Q: The target is a LysM domain-containing protein from Actinomycetes: MSIHMQQPQPYDLVGDRIQIAGIAGGAFEANFDYRLHEGHDEVTGYFMAGDGSGGHSQFQIIVDVSNAGFLLDRIFVEVFHTSPKDGAELDKVVVPIILGTKIVPDYHTYIEHTVAQGETLWSIATQYYGSGNLYHRLVAANPTTLTNPNVIRPGDIVKVPQA

The starting design is an 83-residue minibinder: MSEKNKHVLDLPILKLKFFYDEDGNKVVKIEEVENGVERVIEVLASKDVEILKEDFLEFVEKHGLDESFYKLFVYFLYKVFGQ

In silico complex, binder last:
């Protein structure tokens, strides 16, 4: 499996800054492409993952769609890599999502997570994102309370962004 | 099932907090936001997600809110409470 998507998940309700994250590898020159579309417009780009051979690595990117001309609230997130031989799109993953800013502008979604005994930012990121390696998103979302990721206590509130 | 994991839908004039209470009810706490000040104005609670949906529709109509608020609420409600 060349591409394993951790975020977004099908029908996630997202804002204009969309996290695309997962594990990928096996692509020529370690290059992967993304395309967000709904039939009237599209937003495209690329990212690097793996080693250009059989190695796999974590990827995490933020795609800003605030300037896109989307007309529908259901959009598709596509991630794939391209054959150097004939340009074919390979191993494509397609995830439908709901762009909530098409319904109500200026909304945010997150979880207010109360830290339990024995939890770490790593374990919290694993619980909500599927990978502890994504814990830095939690640090970025909690700049006044998580300046030191090793200093969380039972009862602390951690904002866990979902979109 | 406690208030430890609240799912938050933060809108321009409302903040909605989704969680389970100690009795297993699905709760939607509705807060009015004015100049950054949050005040609880409604609490919806039920074991049946469809009742929450109906209750929020009444809230939207009562407060003269755009139907778009209801549409977004329904997407998030099912995302949070399953299905």
């Amino acid at each position: 499996m060349s591409i394993h998507m951790q975020q977004p998940q099908p029908y996630d309700l997202v804002g204009d800054r969309i996290q695309i994250a997962g594990i990928a590898g096996g692509a020529f020159e370690a290059n992967f492409d993304y395309r967000l579309h709904e039939g009237h417009d599209e937003v495209t780009g690329y990212f690097m993952a793996g080693d250009g051979s059989g190695g796999h690595s974590q990827f995490q990117i933020i795609v800003d769609v605030s300037n896109a001309g989307f007309l529908l609230d259901r959009i598709f997130v596509e991630v794939f890599h391209t054959s150097p031989k004939d340009g074919a799109e390979l191993d494509k993953v397609v995830v439908p999502i709901i762009l909530g800013t098409k319904i109500v502008p200026d909304y945010h979604t997150y979880i207010e997570h109360t830290v339990a005994q024995g939890e770490t930012l790593w374990s919290i990121a694993t619980q909500y994102y599927g990978s502890g390696n994504l814990y830095h998103r939690l640090v970025a979302a909690n700049p006044t309370t998580l300046t030191n990721p090793n200093v969380i206590r039972p009862g602390d509130i951690v904002k866990v962004p979902q979109a | 099932m406690s208030e430890k994991n609240k799912h938050v839908l933060d809108l321009p004039i409302l903040k909605l907090k989704f969680f389970y209470d100690e009795d297993g009810n699905k709760v939607v706490k509705i807060e009015e936001v004015e100049n950054g000040v949050e005040r609880v104005i409604e609490v919806l609670a039920s074991k049946d997600v469809e009742i929450l949906k109906e209750d929020f529709l009444e809230f939207v109509e009562k407060h003269g809110l755009d139907e778009s608020f209801y549409k977004l609420f329904v997407y998030f409600l099912y995302k949070v409470f399953g299905q």

Where do they meet?

A: The binder's first strand and the loop before it form backbone hydrogen bonds with target H108, Y110, E112 and T114. Its second helix lies against target L13, I98, I103, V104 and Y107, with salt bridges to target D12 and D73. All structures and outcomes here are computed predictions, with no binding measurements behind them.

Q: Each mutant is compared with the incumbent, the best design so far. What do V8F and L9H do together?

A: They are predicted to destabilize the complex greatly. Both lie in the binder's first strand, where V8 pairs with the backbone of target Y110 and rests against Y110 and E112, while L9 grazes target Y107, H108 and T109. The mutant has no reliable pose. Two rings may fit poorly here, but their effects cannot be separated.

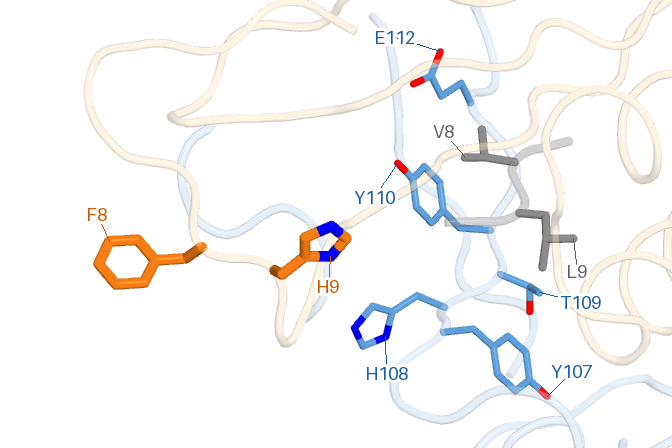
Binder edits V8F and L9H overlaid on the earlier pose, with old side chains gray, new ones orange, and target Y107, H108, T109, Y110 and E112 blue. Dashes in these pictures mark polar contacts in a single prediction; the text follows the consensus of the predictions, so the two can differ.

Q: What about V8N alone?

A: The modelled interaction gets far weaker, with no dependable placement of the binder. Asparagine could still make the backbone bond to target Y110, so the side chain is the likely cause. Valine favors strands and offers target Y110 a nonpolar surface, whereas asparagine is polar and a poorer strand former.

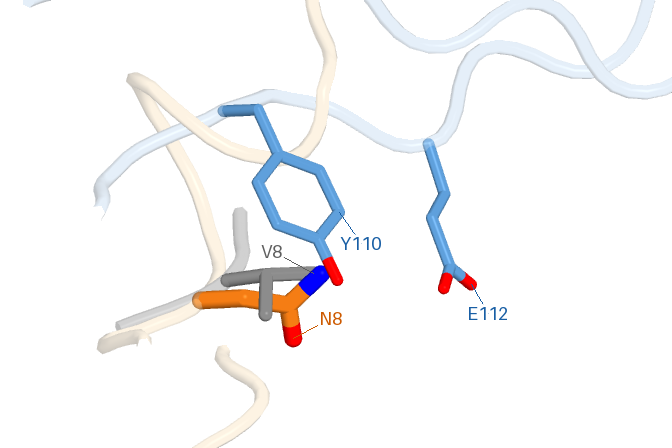
Binder edit V8N overlaid on the earlier pose, beside target Y110 and E112.

Q: And L72Q, in the second helix?

A: It is predicted to be severely damaging. Binder L72 nestles among target L13, I103, V104 and Y107, and with glutamine the pose becomes uncertain. This hydrophobic patch probably offers an amide little in return for shedding its water.

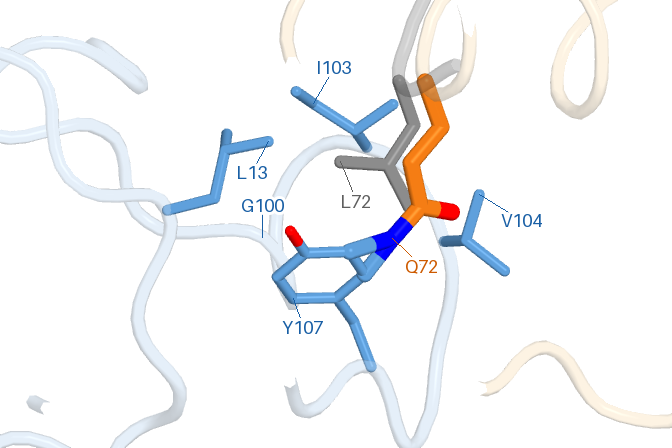
Binder edit L72Q with target L13, G100, I103, V104 and Y107.

Q: How does the combination of E3S, D10E and F76I fare?

A: It is expected to reduce affinity. Binder E3, in a loop, has no lasting target contact, but D10 pairs with the backbone of target H108, and F76 leans on target L13 and T109. The mutant's placement is unreliable. Isoleucine may fill the ring's space poorly, though any of the edits could contribute.

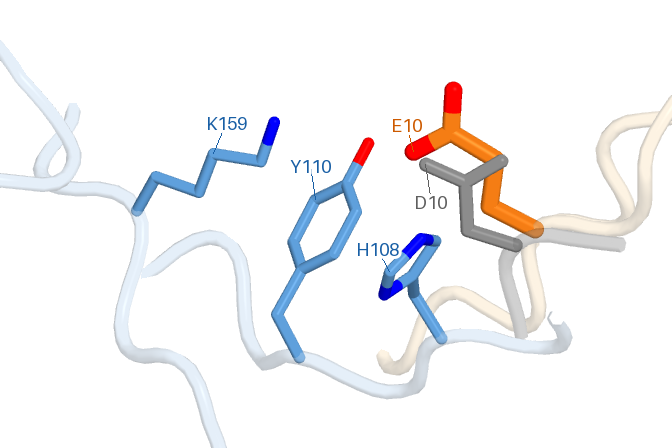
Binder edit D10E with target H108, Y110 and K159.

Q: What happens with L11R?

A: The predicted effect is strongly negative. Binder L11, in the first strand, touches target V104, and no convincing pose remains with arginine. A long, charged side chain is probably ill suited to that nonpolar neighbor.

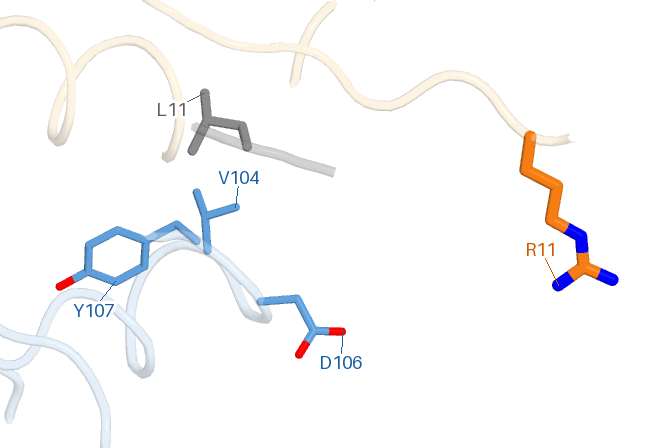
Binder edit L11R overlaid on the earlier pose, near target V104, D106 and Y107.

Q: Suppose L9W, K17L and F76R come together?

A: This mutant is expected to reduce affinity sharply, and its position on the target is unresolved. L9W adds bulk where leucine only brushes the target, K17L removes the second-strand charge that pairs with target E112, and F76R replaces the ring against target L13 and T109 with a charge. Each is a plausible cost.

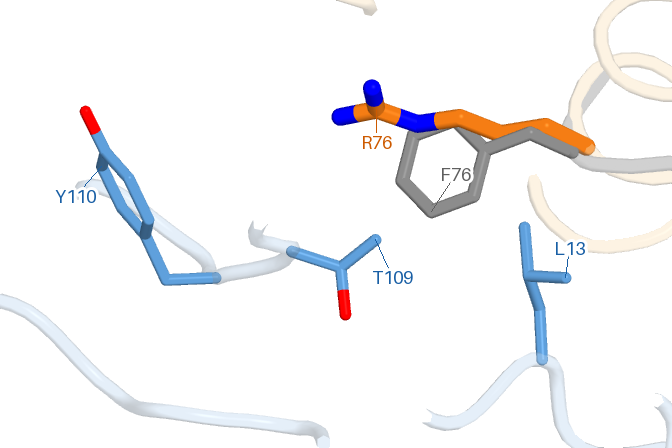
Binder edit F76R overlaid on the earlier pose, near target L13, T109 and Y110.

Q: What does L9I do by itself?

A: It is predicted to destabilize the complex. Binder L9 has only glancing contact with target Y107, H108 and T109, yet its isomer leaves the pose in doubt. Those contacts explain little, though side-chain shape may matter here.

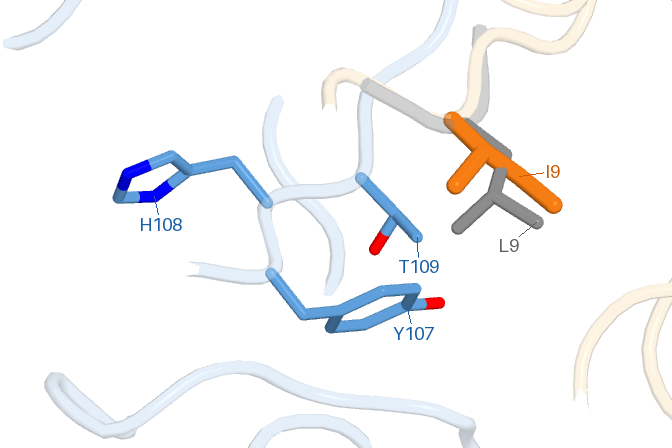
Binder edit L9I with target Y107, H108 and T109.

Q: And H7Q, in the same strand?

A: The modelled interaction gets far stronger, and this mutant becomes the incumbent. Binder H7 rests on target I111, whereas Q7 only skims target Y110, I111 and Q162. Elsewhere, binder F69 gains contact with target V104 and binder K17 with target E112, although binder E38 brings a like charge near E112 and hydrogen bonds to target H113 and T114 are lost. Glutamine may let the interface settle differently, but the contacts do not explain so large a gain.

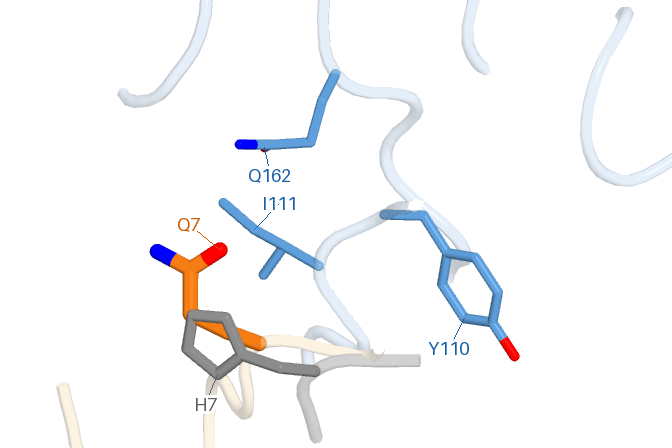
Binder edit H7Q with target Y110, I111 and Q162.

Q: With Q7 in place, what do K4I, N5H and V8I do?

A: They are predicted to be highly damaging, and no trustworthy pose emerges. In the incumbent, binder K4 and V8 pair with and lie against target T114 and Y110, respectively, while binder N5 sits loosely near target H113 and Y128. The new side chains may disturb this alignment, but none can be singled out.

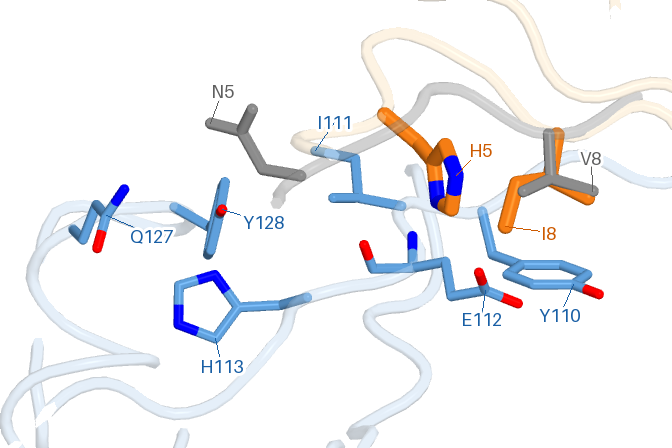
Binder edits V8I and N5H overlaid on the earlier pose, with target Y110, I111, E112, H113, Q127 and Y128.

Q: What about E34K, in the third strand?

A: A large drop in affinity is expected. Neither glutamate nor lysine makes a steady target contact here, yet the pose shifts. Binder K4 loses its backbone pairing with target T114, and binder K6 its salt bridge to target E112. The charge reversal seems to act indirectly, by a route the contacts do not reveal.

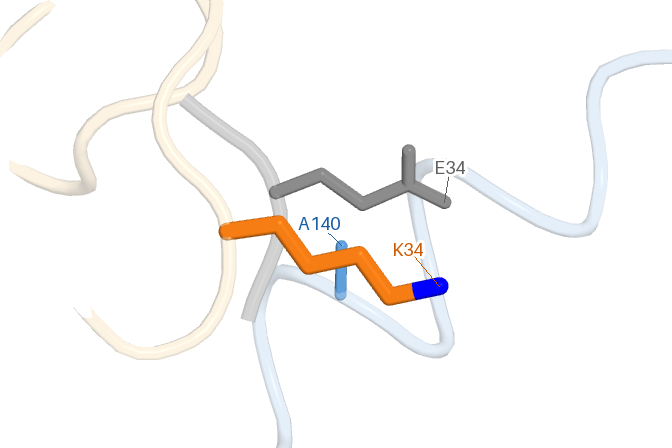
Binder edit E34K, with the old binder overlaid on the new pose and target A140 drawn.

Q: How do K6V, L9Y and F76M turn out?

A: Their predicted effect is strongly negative, and the binder can no longer be placed with confidence. Valine cannot keep binder K6's salt bridge to target E112. The other edits alter L9, which now presses on target Y107, and remove the ring that covers target L13 and T109. Lost charge, altered fit or both could be responsible.

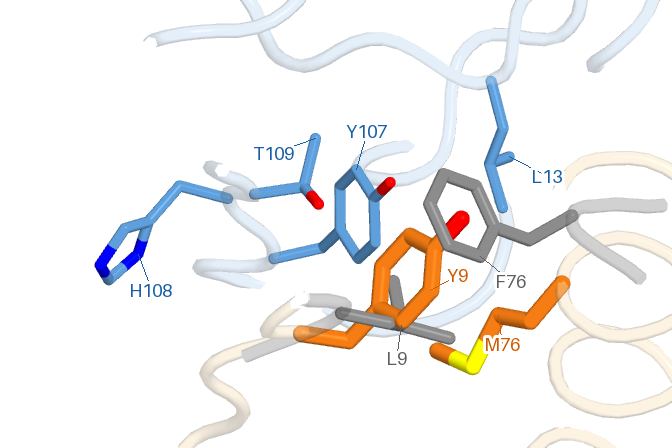
Binder edits L9Y and F76M with target L13, Y107, H108 and T109.

Q: And K6P with S68K?

A: The pair is predicted to be tolerated, with essentially no change, so the incumbent stays. In the binder's loop, P6 keeps the backbone bond to target E112 and replaces the salt bridge with packing. In the helix, K68 reaches target V104 as well as I103, which serine already touches. Binder D10 also gains a hydrogen bond to target Y110. Gains and losses may simply cancel.

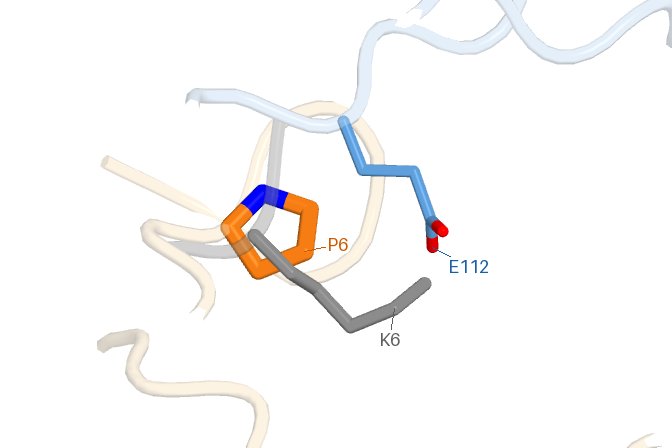
Binder edit K6P beside target E112.

Q: What if K6P and S68K are joined by F69Y?

A: This combination is predicted to stabilize the complex, and all three edits are carried forward. Binder P6 again lies against target E112, K68 now touches target V104 rather than I103, and Y69 rests on V104 as phenylalanine does. Binder N5 and D10 gain hydrogen bonds to target Y128 and Y110, respectively. Only F69Y distinguishes this mutant from the previous one, so it appears to tip the balance in this background, although its hydroxyl has no evident target partner.

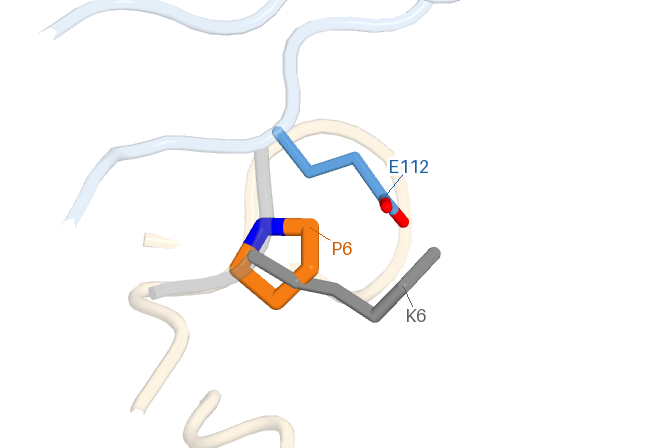
Binder edit K6P in the triple mutant, beside target E112.

Q: What comes of the binder edits I13F and L16I?

A: They are expected to enhance affinity, and both enter the incumbent. Position 13 is in a loop and 16 in the second strand, and neither holds a target contact before or after. Elsewhere, binder N5 trades its bond to target Y128 for one to the backbone of T114, and binder Q7 and K68 gain packing against target I111 and I103, respectively. Binder K4 loses its backbone pairing. A change within the binder's own fold might explain this rearrangement.

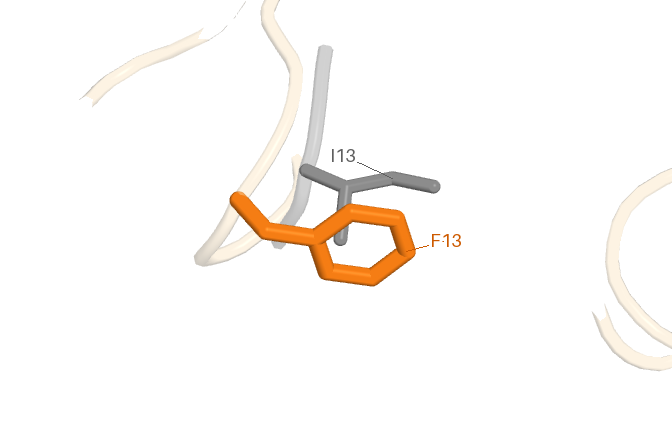
Binder edit I13F, with no target residue close enough to be drawn.

Q: How about D10W?

A: The modelled interaction becomes much weaker. Tryptophan keeps the backbone bond to target H108 and the packing against H108 and Y110, but loses aspartate's hydrogen bond to Y110. Binder N5 and Q7 also lose their hold on target T114 and I111. A small hydrogen-bond acceptor seems to suit this spot better than a large ring.

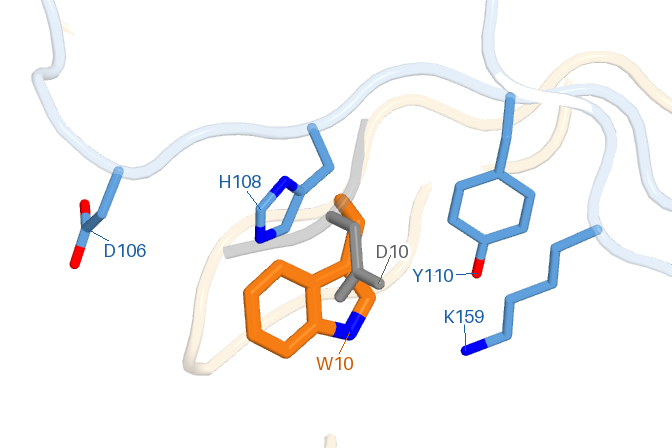
Binder edit D10W with target D106, H108, Y110 and K159.

Q: What do N5Q, D10E and Y69N do together?

A: They are predicted to destabilize the complex substantially. Binder E10 keeps the hydrogen bonds to target H108 and Y110 and adds a salt bridge to target K159, but no longer packs against H108. Binder Q5 loses the bond to target T114, and N69 lacks tyrosine's contact with target V104. The new salt bridge apparently cannot offset these losses, whose separate costs are unknown.

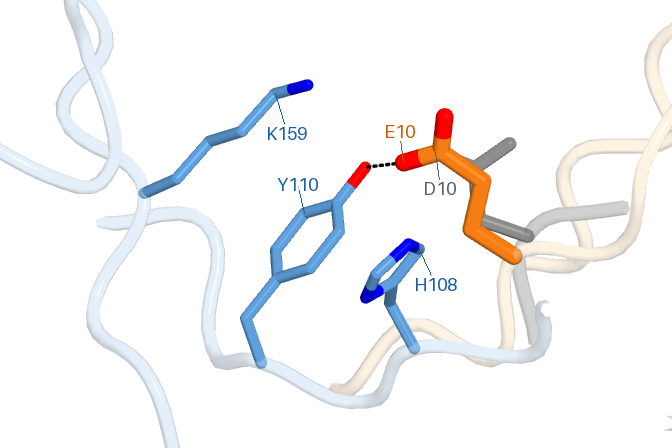
Binder edit D10E among target H108, Y110 and K159.

Q: And Y75H, in the second helix?

A: It is predicted to be very damaging. Binder Y75 hydrogen-bonds to target D73 and lies against D73, I98 and I103. Histidine keeps target I98 and picks up L13, but loses D73 and I103. The shorter side chain probably cannot cover the nonpolar surface and reach the carboxylate at once.

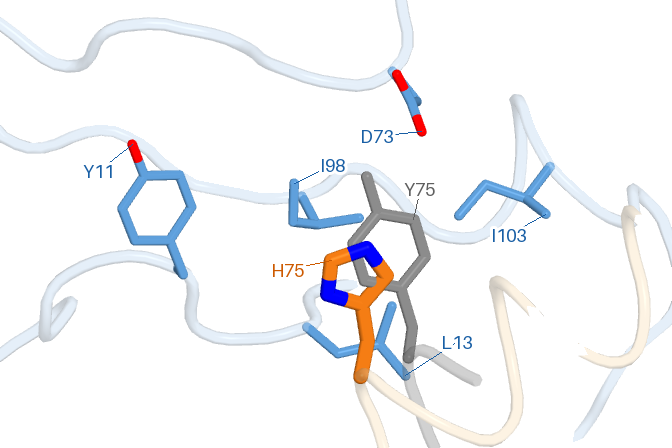
Binder edit Y75H with target Y11, L13, D73, I98 and I103.

Q: Which design is best overall?

A: The one carrying K6P, H7Q, I13F, L16I, S68K and F69Y. Its modelled interaction is far stronger than the starting design's, and its interface is confidently predicted.

Its sequence is: MSEKNPQVLDLPFLKIKFFYDEDGNKVVKIEEVENGVERVIEVLASKDVEILKEDFLEFVEKHGLDEKYYKLFVYFLYKVFGQ

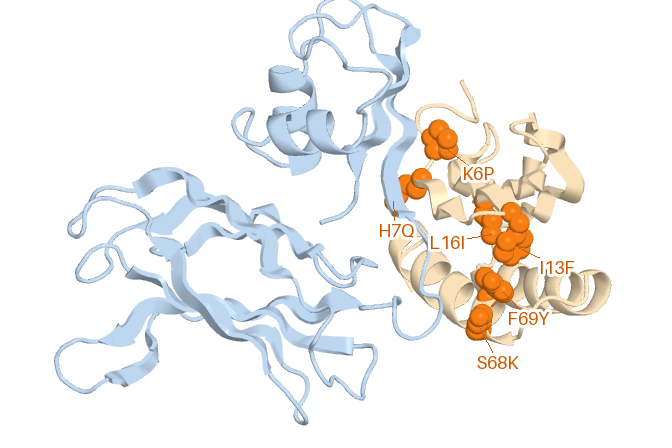
The final complex, with the target pale blue, the binder pale orange and side chains that differ from the start as orange spheres.

Q: So what does this target want from a binder?

A: The predictions favor a strand that pairs with the target's backbone and a helix that covers its hydrophobic patch. Binder P6, V8 and D10 pair with target E112, Y110 and H108, respectively. Along that stretch, the preferred side chains are glutamine at 7, compact nonpolar valine at 8, leucines at 9 and 11 against target Y107, and short, hydrogen-bonding aspartate at 10.

On the binder's helix, they favor hydrophobic leucine at 72, tyrosine at 69 over target V104, and tyrosine at 75 reaching target D73. Binder F76 covers target L13 and T109, though no mutant isolates its role. Lysines meet the target's acidic residues: binder K15 and K17 with E112, K71 with D73, and K79 with D12.

The predictions argue against polar or charged replacements at binder positions 8, 11 and 72, a bulky ring at 10, and a shorter ring at 75. Even an isomer at 9 or a charge reversal at 34 is unfavorable, so positions with little or no target contact also need care.